A nanobody against a bacterial DUF4326 domain-containing protein

The surface that this nanobody covered was mostly helical, with nonpolar side chains at its center and charged ones around the rim. It belonged to our target, a bacterial DUF4326 domain-containing protein, possibly one domain of a longer chain. All the structures were modeled, so every effect on binding that I describe is a prediction, never a measurement.

The target: MPERVQLSREKGWRMPANTVKVDRTNKRLGNPYNVGSVDPVTGRTITPELAVTLFKFLWAQTAFRPVFAPLLAEIRGKNLACWCKRGEPCHADVLLELANAEPDA

The starting nanobody: QVQLVESGGGLVQPRGSLRLSCAASGFFLRLFPMSWYRQAPGKEREMVSTISKNGRTTNYSDSVKGRFTISRDNAKNTVYLHMNSLKPEDTAVYYCNAEDYLLAPWGQGTQVTVSS

Predicted starting complex, target first:
Amino acid sequence: MPERVQLSREKGWRMPANTVKVDRTNKRLGNPYNVGSVDPVTGRTITPELAVTLFKFLWAQTAFRPVFAPLLAEIRGKNLACWCKRGEPCHADVLLELANAEPDA
Amino acid sequence: QVQLVESGGGLVQPRGSLRLSCAASGFFLRLFPMSWYRQAPGKEREMVSTISKNGRTTNYSDSVKGRFTISRDNAKNTVYLHMNSLKPEDTAVYYCNAEDYLLAPWGQGTQVTVSS
Repeated sequence: MPERVQLSREKGWRMPANTVKVDRTNKRLGNPYNVGSVDPVTGRTITPELAVTLFKFLWAQTAFRPVFAPLLAEIRGKNLACWCKRGEPCHADVLLELANAEPDA
Repeated sequence: QVQLVESGGGLVQPRGSLRLSCAASGFFLRLFPMSWYRQAPGKEREMVSTISKNGRTTNYSDSVKGRFTISRDNAKNTVYLHMNSLKPEDTAVYYCNAEDYLLAPWGQGTQVTVSS
């Protein structure tokens, strides 16, 4: 079962096999919504929860399926690593769900 | 492009039943917990029922608990509200939207009228 992995800078830590890093250095899969910034559309300050919600709506749109589908295929069955602490909101959970969910009918 | 369309409302006698549908287009509904809301004339929109992404956890307001059932069919990109034992106070326009997400546009809603 693919899972979310927390990246670490601790000595001796190694990324597990079959894992893709999806932090902000990944321009295709990273979350472009910066915590602390003001969303220009709504005027709301972006919290960690809102950043994930905005990411989810971006990736949930069917108009972007031709762009997102190949990316989801690349990560299907792989763990996704990011800096977010265990239990905190993270866009990696959205990507895991999209990539590994059963196909729609 | 992103749209939620409610349907299934109508005029019904007290203690009658109705089944509402909420069809999503332009996005994958299966990613979101969903809720039904209602708004009677002169009142604020209030939450009626919620359902988790996989459909296994549901919640109801006290005013509808035991009478209404929320369900979803993610393959059809649709959420349902089965309403039984309808009362005049259930008269309202009913809307669906994502729980805890205010960025999706509200649909036009579907009118439910329970005769007194």

Numbering ran sequentially along each chain, without an antibody scheme. At the outset, the binder's CDR1 lay across target residues K56 to R65, while CDR3 rested on target T42, T53, L54 and F57. Each step made replacements in the binder and was compared with the reference, the best design up to then.

We began with F28L+L103P. In CDR1, F28 had packed on target A60, T62 and R65, its backbone hydrogen-bonded to A60; in CDR3, L103 had rested on target T42 and L54. Per the model, binding moved downward. No reliable pose emerged. Proline may have distorted CDR3, but the two effects could not be separated.

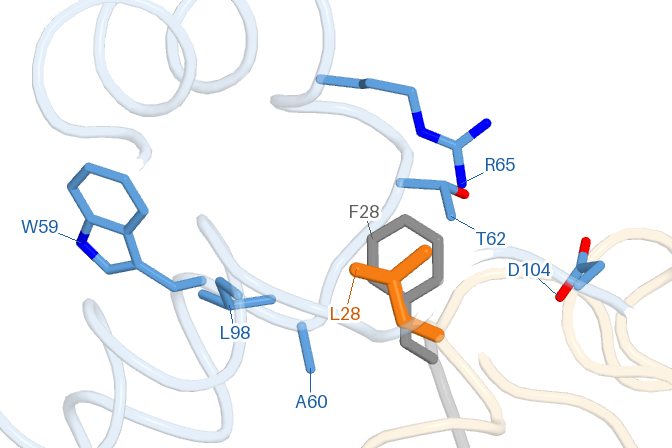
F28L near target A60, T62 and R65, with the old side chain gray, the new one orange and target residues blue. Dashes in these pictures mark polar contacts in a single prediction; only those that persist from model to model count as bonds in the text.

Next came G26W+F27Y in CDR1. G26 had bonded backbone to backbone with target T62, while F27 only grazed target A60, Q61 and T62. The binder was predicted to hold the target less firmly. Its placement was again uncertain. Glycine permits backbone shapes that other residues resist, which may have mattered here.

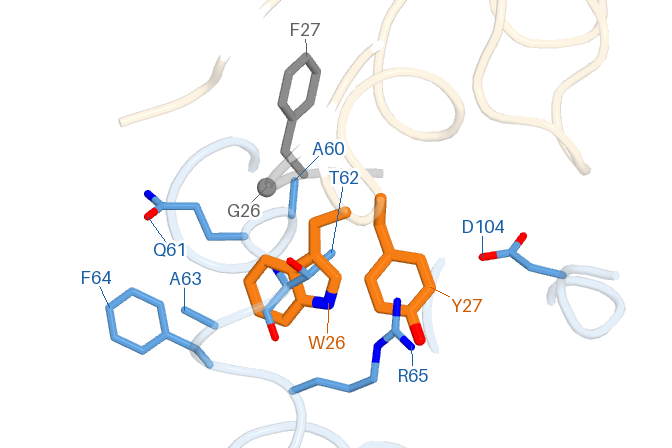
G26W+F27Y laid onto the earlier design's pose, near target A60, Q61 and T62.

Y101N replaced a CDR3 ring that had packed on target T53 and F57. The variant outperformed the reference in predicted binding and took its place. Yet N101 scarcely reached target F57, so the contacts did not explain the gain. Perhaps the smaller residue let the loop settle more comfortably.

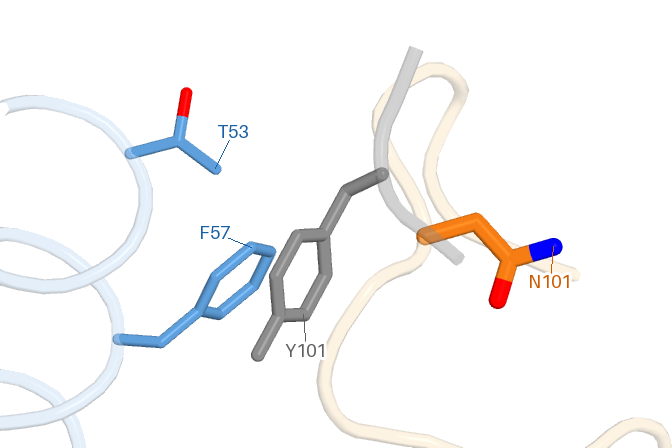
Y101N with target T53 and F57.

F28T returned to the phenylalanine lying against target A60, T62 and R65. Computed affinity came out about level, and the reference stayed. T28 kept the backbone bond and added hydrogen bonds to target R65 and the A60 backbone, while binder F27 settled on target Q61. Polar contacts apparently compensated for the lost ring.

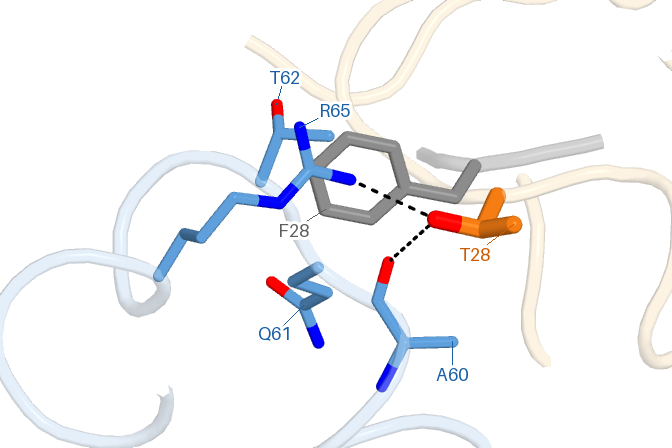
F28T with target A60, Q61, T62 and R65.

F28M+P33A changed that phenylalanine again, along with a CDR1 proline that had no steady target contact. The pair favored binding in the model and was carried forward. M28 kept the backbone bond and packing with target A60, while A33 made no lasting contact. Elsewhere, binder E99 formed a salt bridge with target K56, and binder L103 met target T53. The loops may have shifted, though neither replacement could be credited alone.

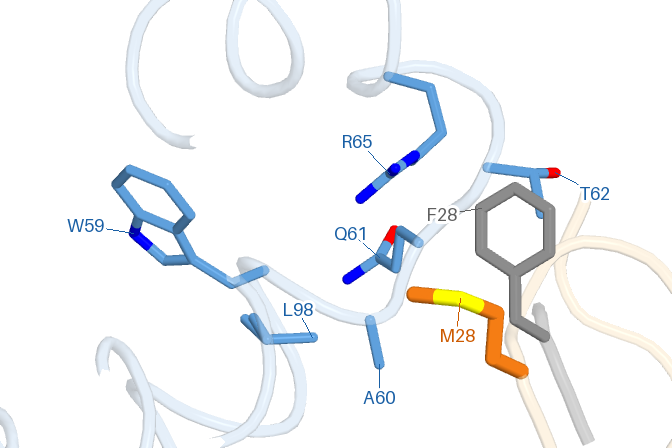
F28M with target A60, T62 and R65.

Then came L29F+L102I. In CDR1, L29 had made no steady target contact; in CDR3, L102 had leaned on target R44. Predicted binding improved, and this became the reference. F29 stayed off the target, but I102 packed on target T53 and F57, plausibly better company for a hydrocarbon than arginine. Binder D100 gained hydrogen bonds with target R44 and T53, and binder G26 bonded further with target T62, although binder L31 and L103 lost some packing. The gain belonged to the pair.

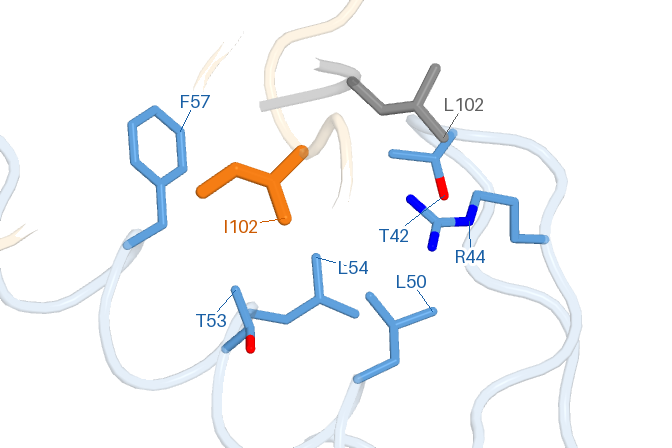
L102I with target R44, T53 and F57.

G26Q+R30H changed the glycine bonded to target T62 and a CDR1 arginine that had formed a salt bridge with target D104. Modeled binding moved sharply downward. Q26 kept only part of the bonding to T62, H30 hardly reached D104, and binder D100 lost its hydrogen bonds. Histidine, shorter and mostly uncharged, was probably a poor substitute, though the glutamine may have contributed.

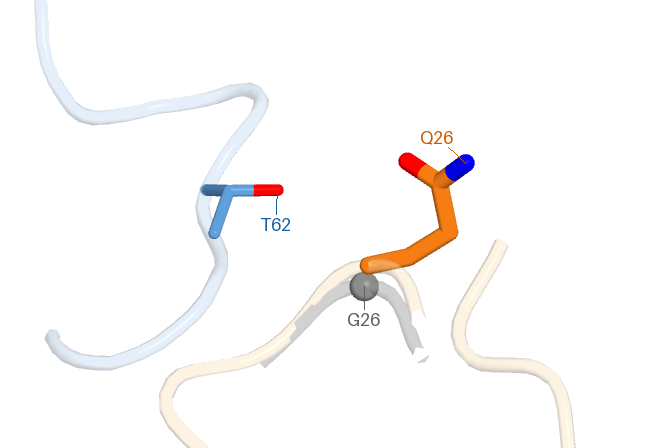
G26Q with target T62.

In F27M+D100L, the outgoing phenylalanine had by now packed on target F57, and the aspartate had hydrogen-bonded with target R44 and T53. The binder was expected to hold the target far less firmly. M27 merely brushed F57 and its neighbors, and L100 barely met R44. Leucine's side chain cannot hydrogen-bond, and methionine lacks a ring to lay against F57, so either could have hurt.

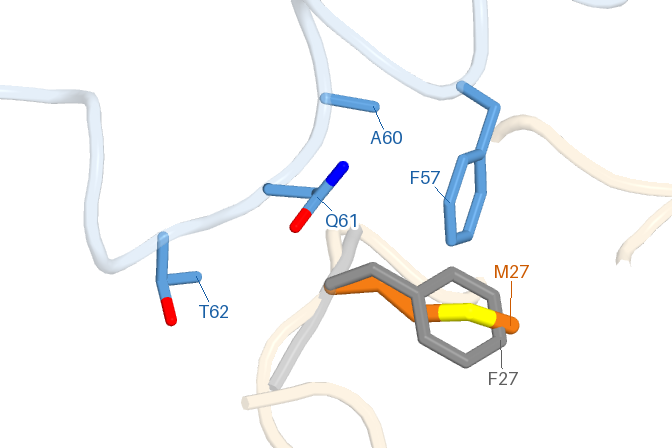
F27M with target F57, A60, Q61 and T62.

L31P+E99K involved two partners of target K56: L31 in CDR1 through a backbone hydrogen bond, and E99 in CDR3 through its salt bridge. The reference remained much the better predicted binder. P31 kept the bond and packed on K56, but K99 found no steady partner, and binder D100 lost its hydrogen bonds. Putting a positive charge near a lysine was a likely cost, with proline strain another possibility.

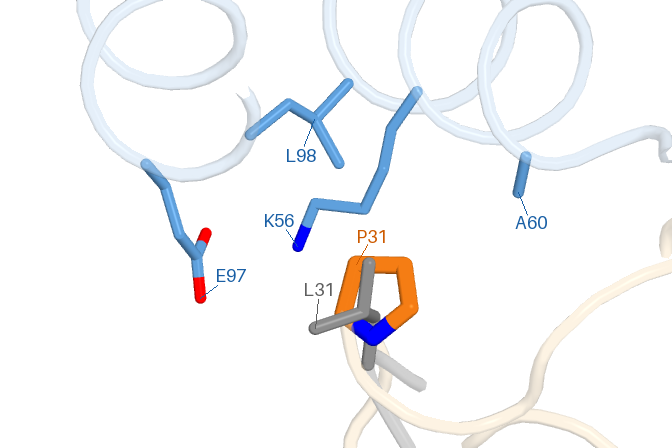
L31P with target K56, A60, E97 and L98.

M28P+R30Y replaced the methionine on target A60 and the arginine paired with target D104. Computed affinity was far lower, and no dependable pose was found. Proline has no backbone NH to donate and tyrosine no positive charge, so both attachments were plausibly at risk.

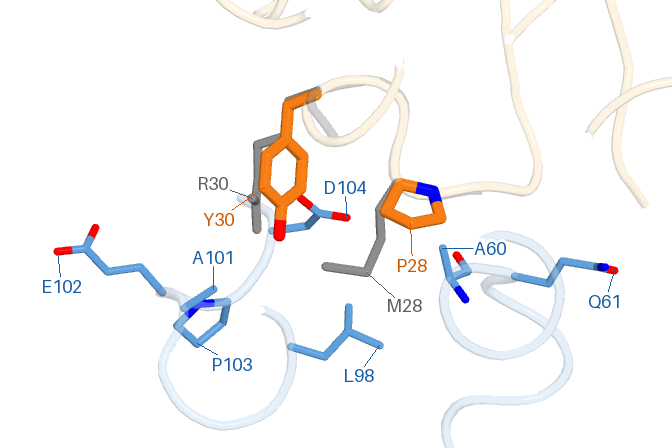
M28P+R30Y laid onto the earlier design's pose, near target A60, Q61 and D104.

E99Q+A104Y changed the glutamate paired with target K56 and a CDR3 alanine resting on target T42. Together they were roughly neutral for predicted binding, and were not kept. Q99 hydrogen-bonded to K56 and packed on target T53, while Y104 spread over target V41 and T42. A neutral partner for the lysine seemed acceptable, unless the tyrosine masked a loss.

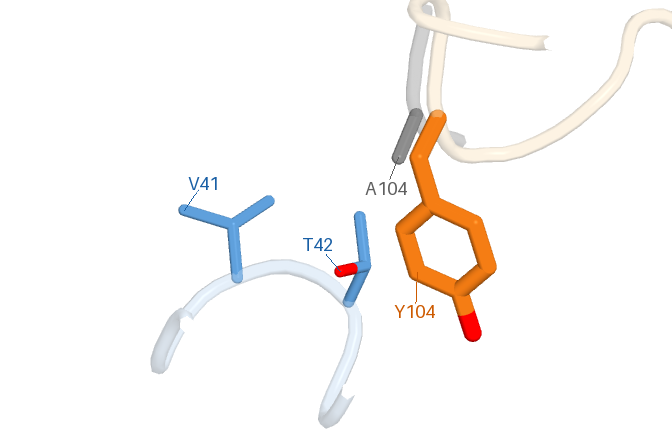
A104Y with target V41 and T42.

I102S took away the isoleucine packed on target T53 and F57. Modeled binding remained comparable, and the reference stood. S102 only skimmed target T42, and the binder's E99 salt bridge and D100 hydrogen bonds disappeared. Meanwhile, binder F27, R30 and L103 gained packing on target Q61, D104 and T53, respectively. This suggested that the interface could trade one set of contacts for another.

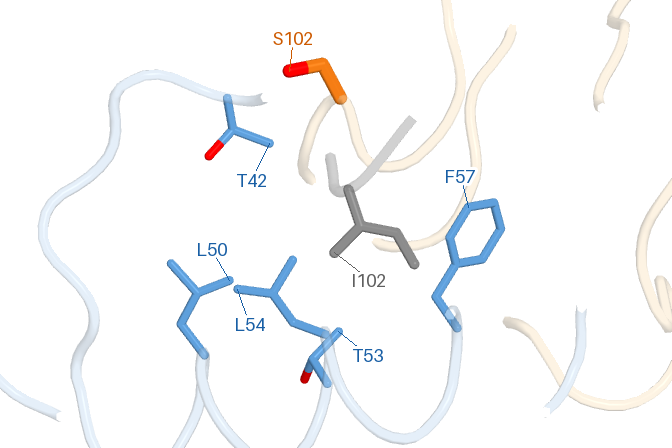
I102S with target T42, T53 and F57.

G26W+L103W replaced the glycine bonded to target T62 and the leucine that now lay on target F57. By the model's account, binding moved far downward. No trustworthy pose emerged, as with the earlier tryptophan at position 26. Crowding at either site was a reasonable guess.

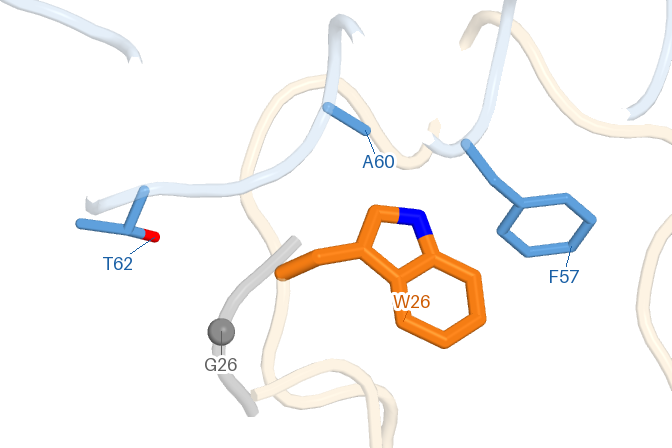
G26W with target F57, A60 and T62.

R30K+L31Q changed the arginine bridging to target D104 and the leucine whose backbone bonded to target K56. The predicted grip on the target was less firm. Q31 preserved the backbone bond, but K30 barely reached D104, and binder A104 left target T42. Charge alone seemed insufficient, perhaps because arginine reaches farther and forms a broader salt bridge, although its effect was not isolated.

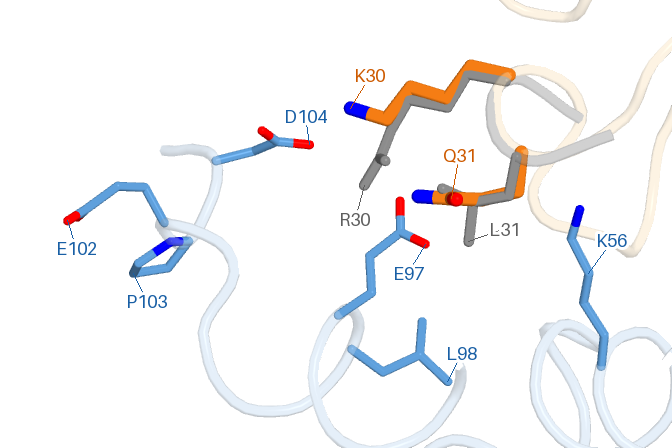
R30K+L31Q with target K56, E97, L98 and D104.

In G26K+A104L, the glycine had been bonded to target T62 and the alanine had rested on target T42. The reference was by far the better binder in the prediction. K26 kept the backbone bonds, so their loss could not be the explanation. L104 moved onto target F57 while binder F27 lost its packing there, hinting at competition for that ring. Backbone strain at position 26 was also possible.

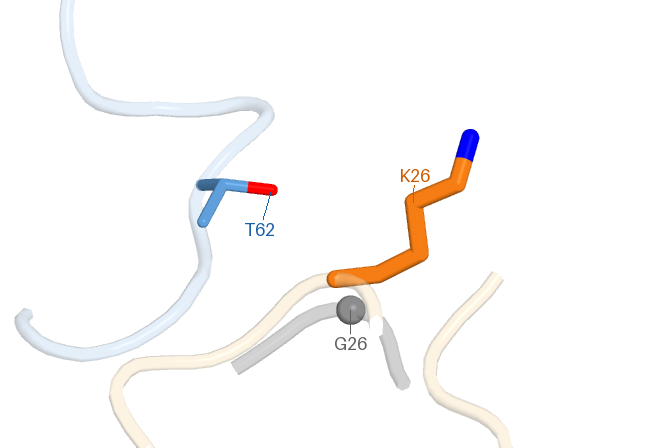
G26K with target T62.

F27I+F32E removed two CDR1 rings: F27 had packed on target F57, and F32 on target K56, F57 and A60. Computed affinity fell steeply, and the binder could not be placed with confidence. Although glutamate might pair with lysine, a charge against F57 and A60 was probably costly, as was losing aromatic packing.

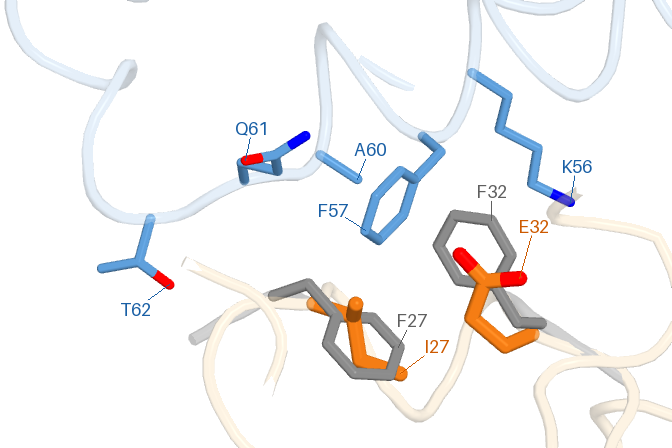
F27I+F32E laid onto the earlier design's pose, near target K56, F57 and A60.

The best design overall carried F28M+L29F+P33A+Y101N+L102I. It was predicted to bind far better than the start, with moderate confidence in its interface.

Its sequence: QVQLVESGGGLVQPRGSLRLSCAASGFMFRLFAMSWYRQAPGKEREMVSTISKNGRTTNYSDSVKGRFTISRDNAKNTVYLHMNSLKPEDTAVYYCNAEDNILAPWGQGTQVTVSS

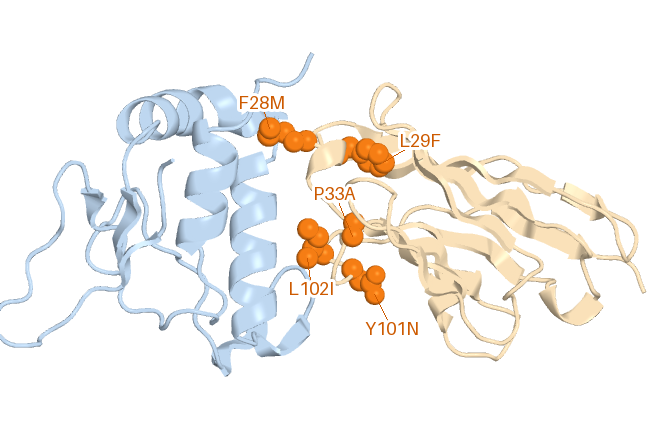
The whole final complex, with the target pale blue, the binder pale orange and side chains that differ from the start as orange spheres.

So what did this target want? The predictions favored nonpolar cover for target F57, supplied by the binder's aromatic F27 and F32 and aliphatic V2, I102 and L103. They favored a CDR1 backbone bonded to target T62, A60 and K56 through binder positions 26, 28 and 31, with glycine at 26 and methionine or another compatible residue at 28. At the rim, they favored binder R30 opposite target D104, and an acid or amide at binder 99 opposite target K56. Binder D100 suited target R44 and T53, though its bonds proved dispensable in one step. Binder K53, in CDR2, paired with target E97 but was never varied. At binder 101, asparagine was preferred to tyrosine, while 102 tolerated serine.

The predictions argued against replacing binder G26 or R30, losing the rings at 27 and 32, placing lysine at 99 or leucine at 100, and introducing proline at the contacting positions tried. All of those warnings came from paired replacements, so each individual cause remained an inference.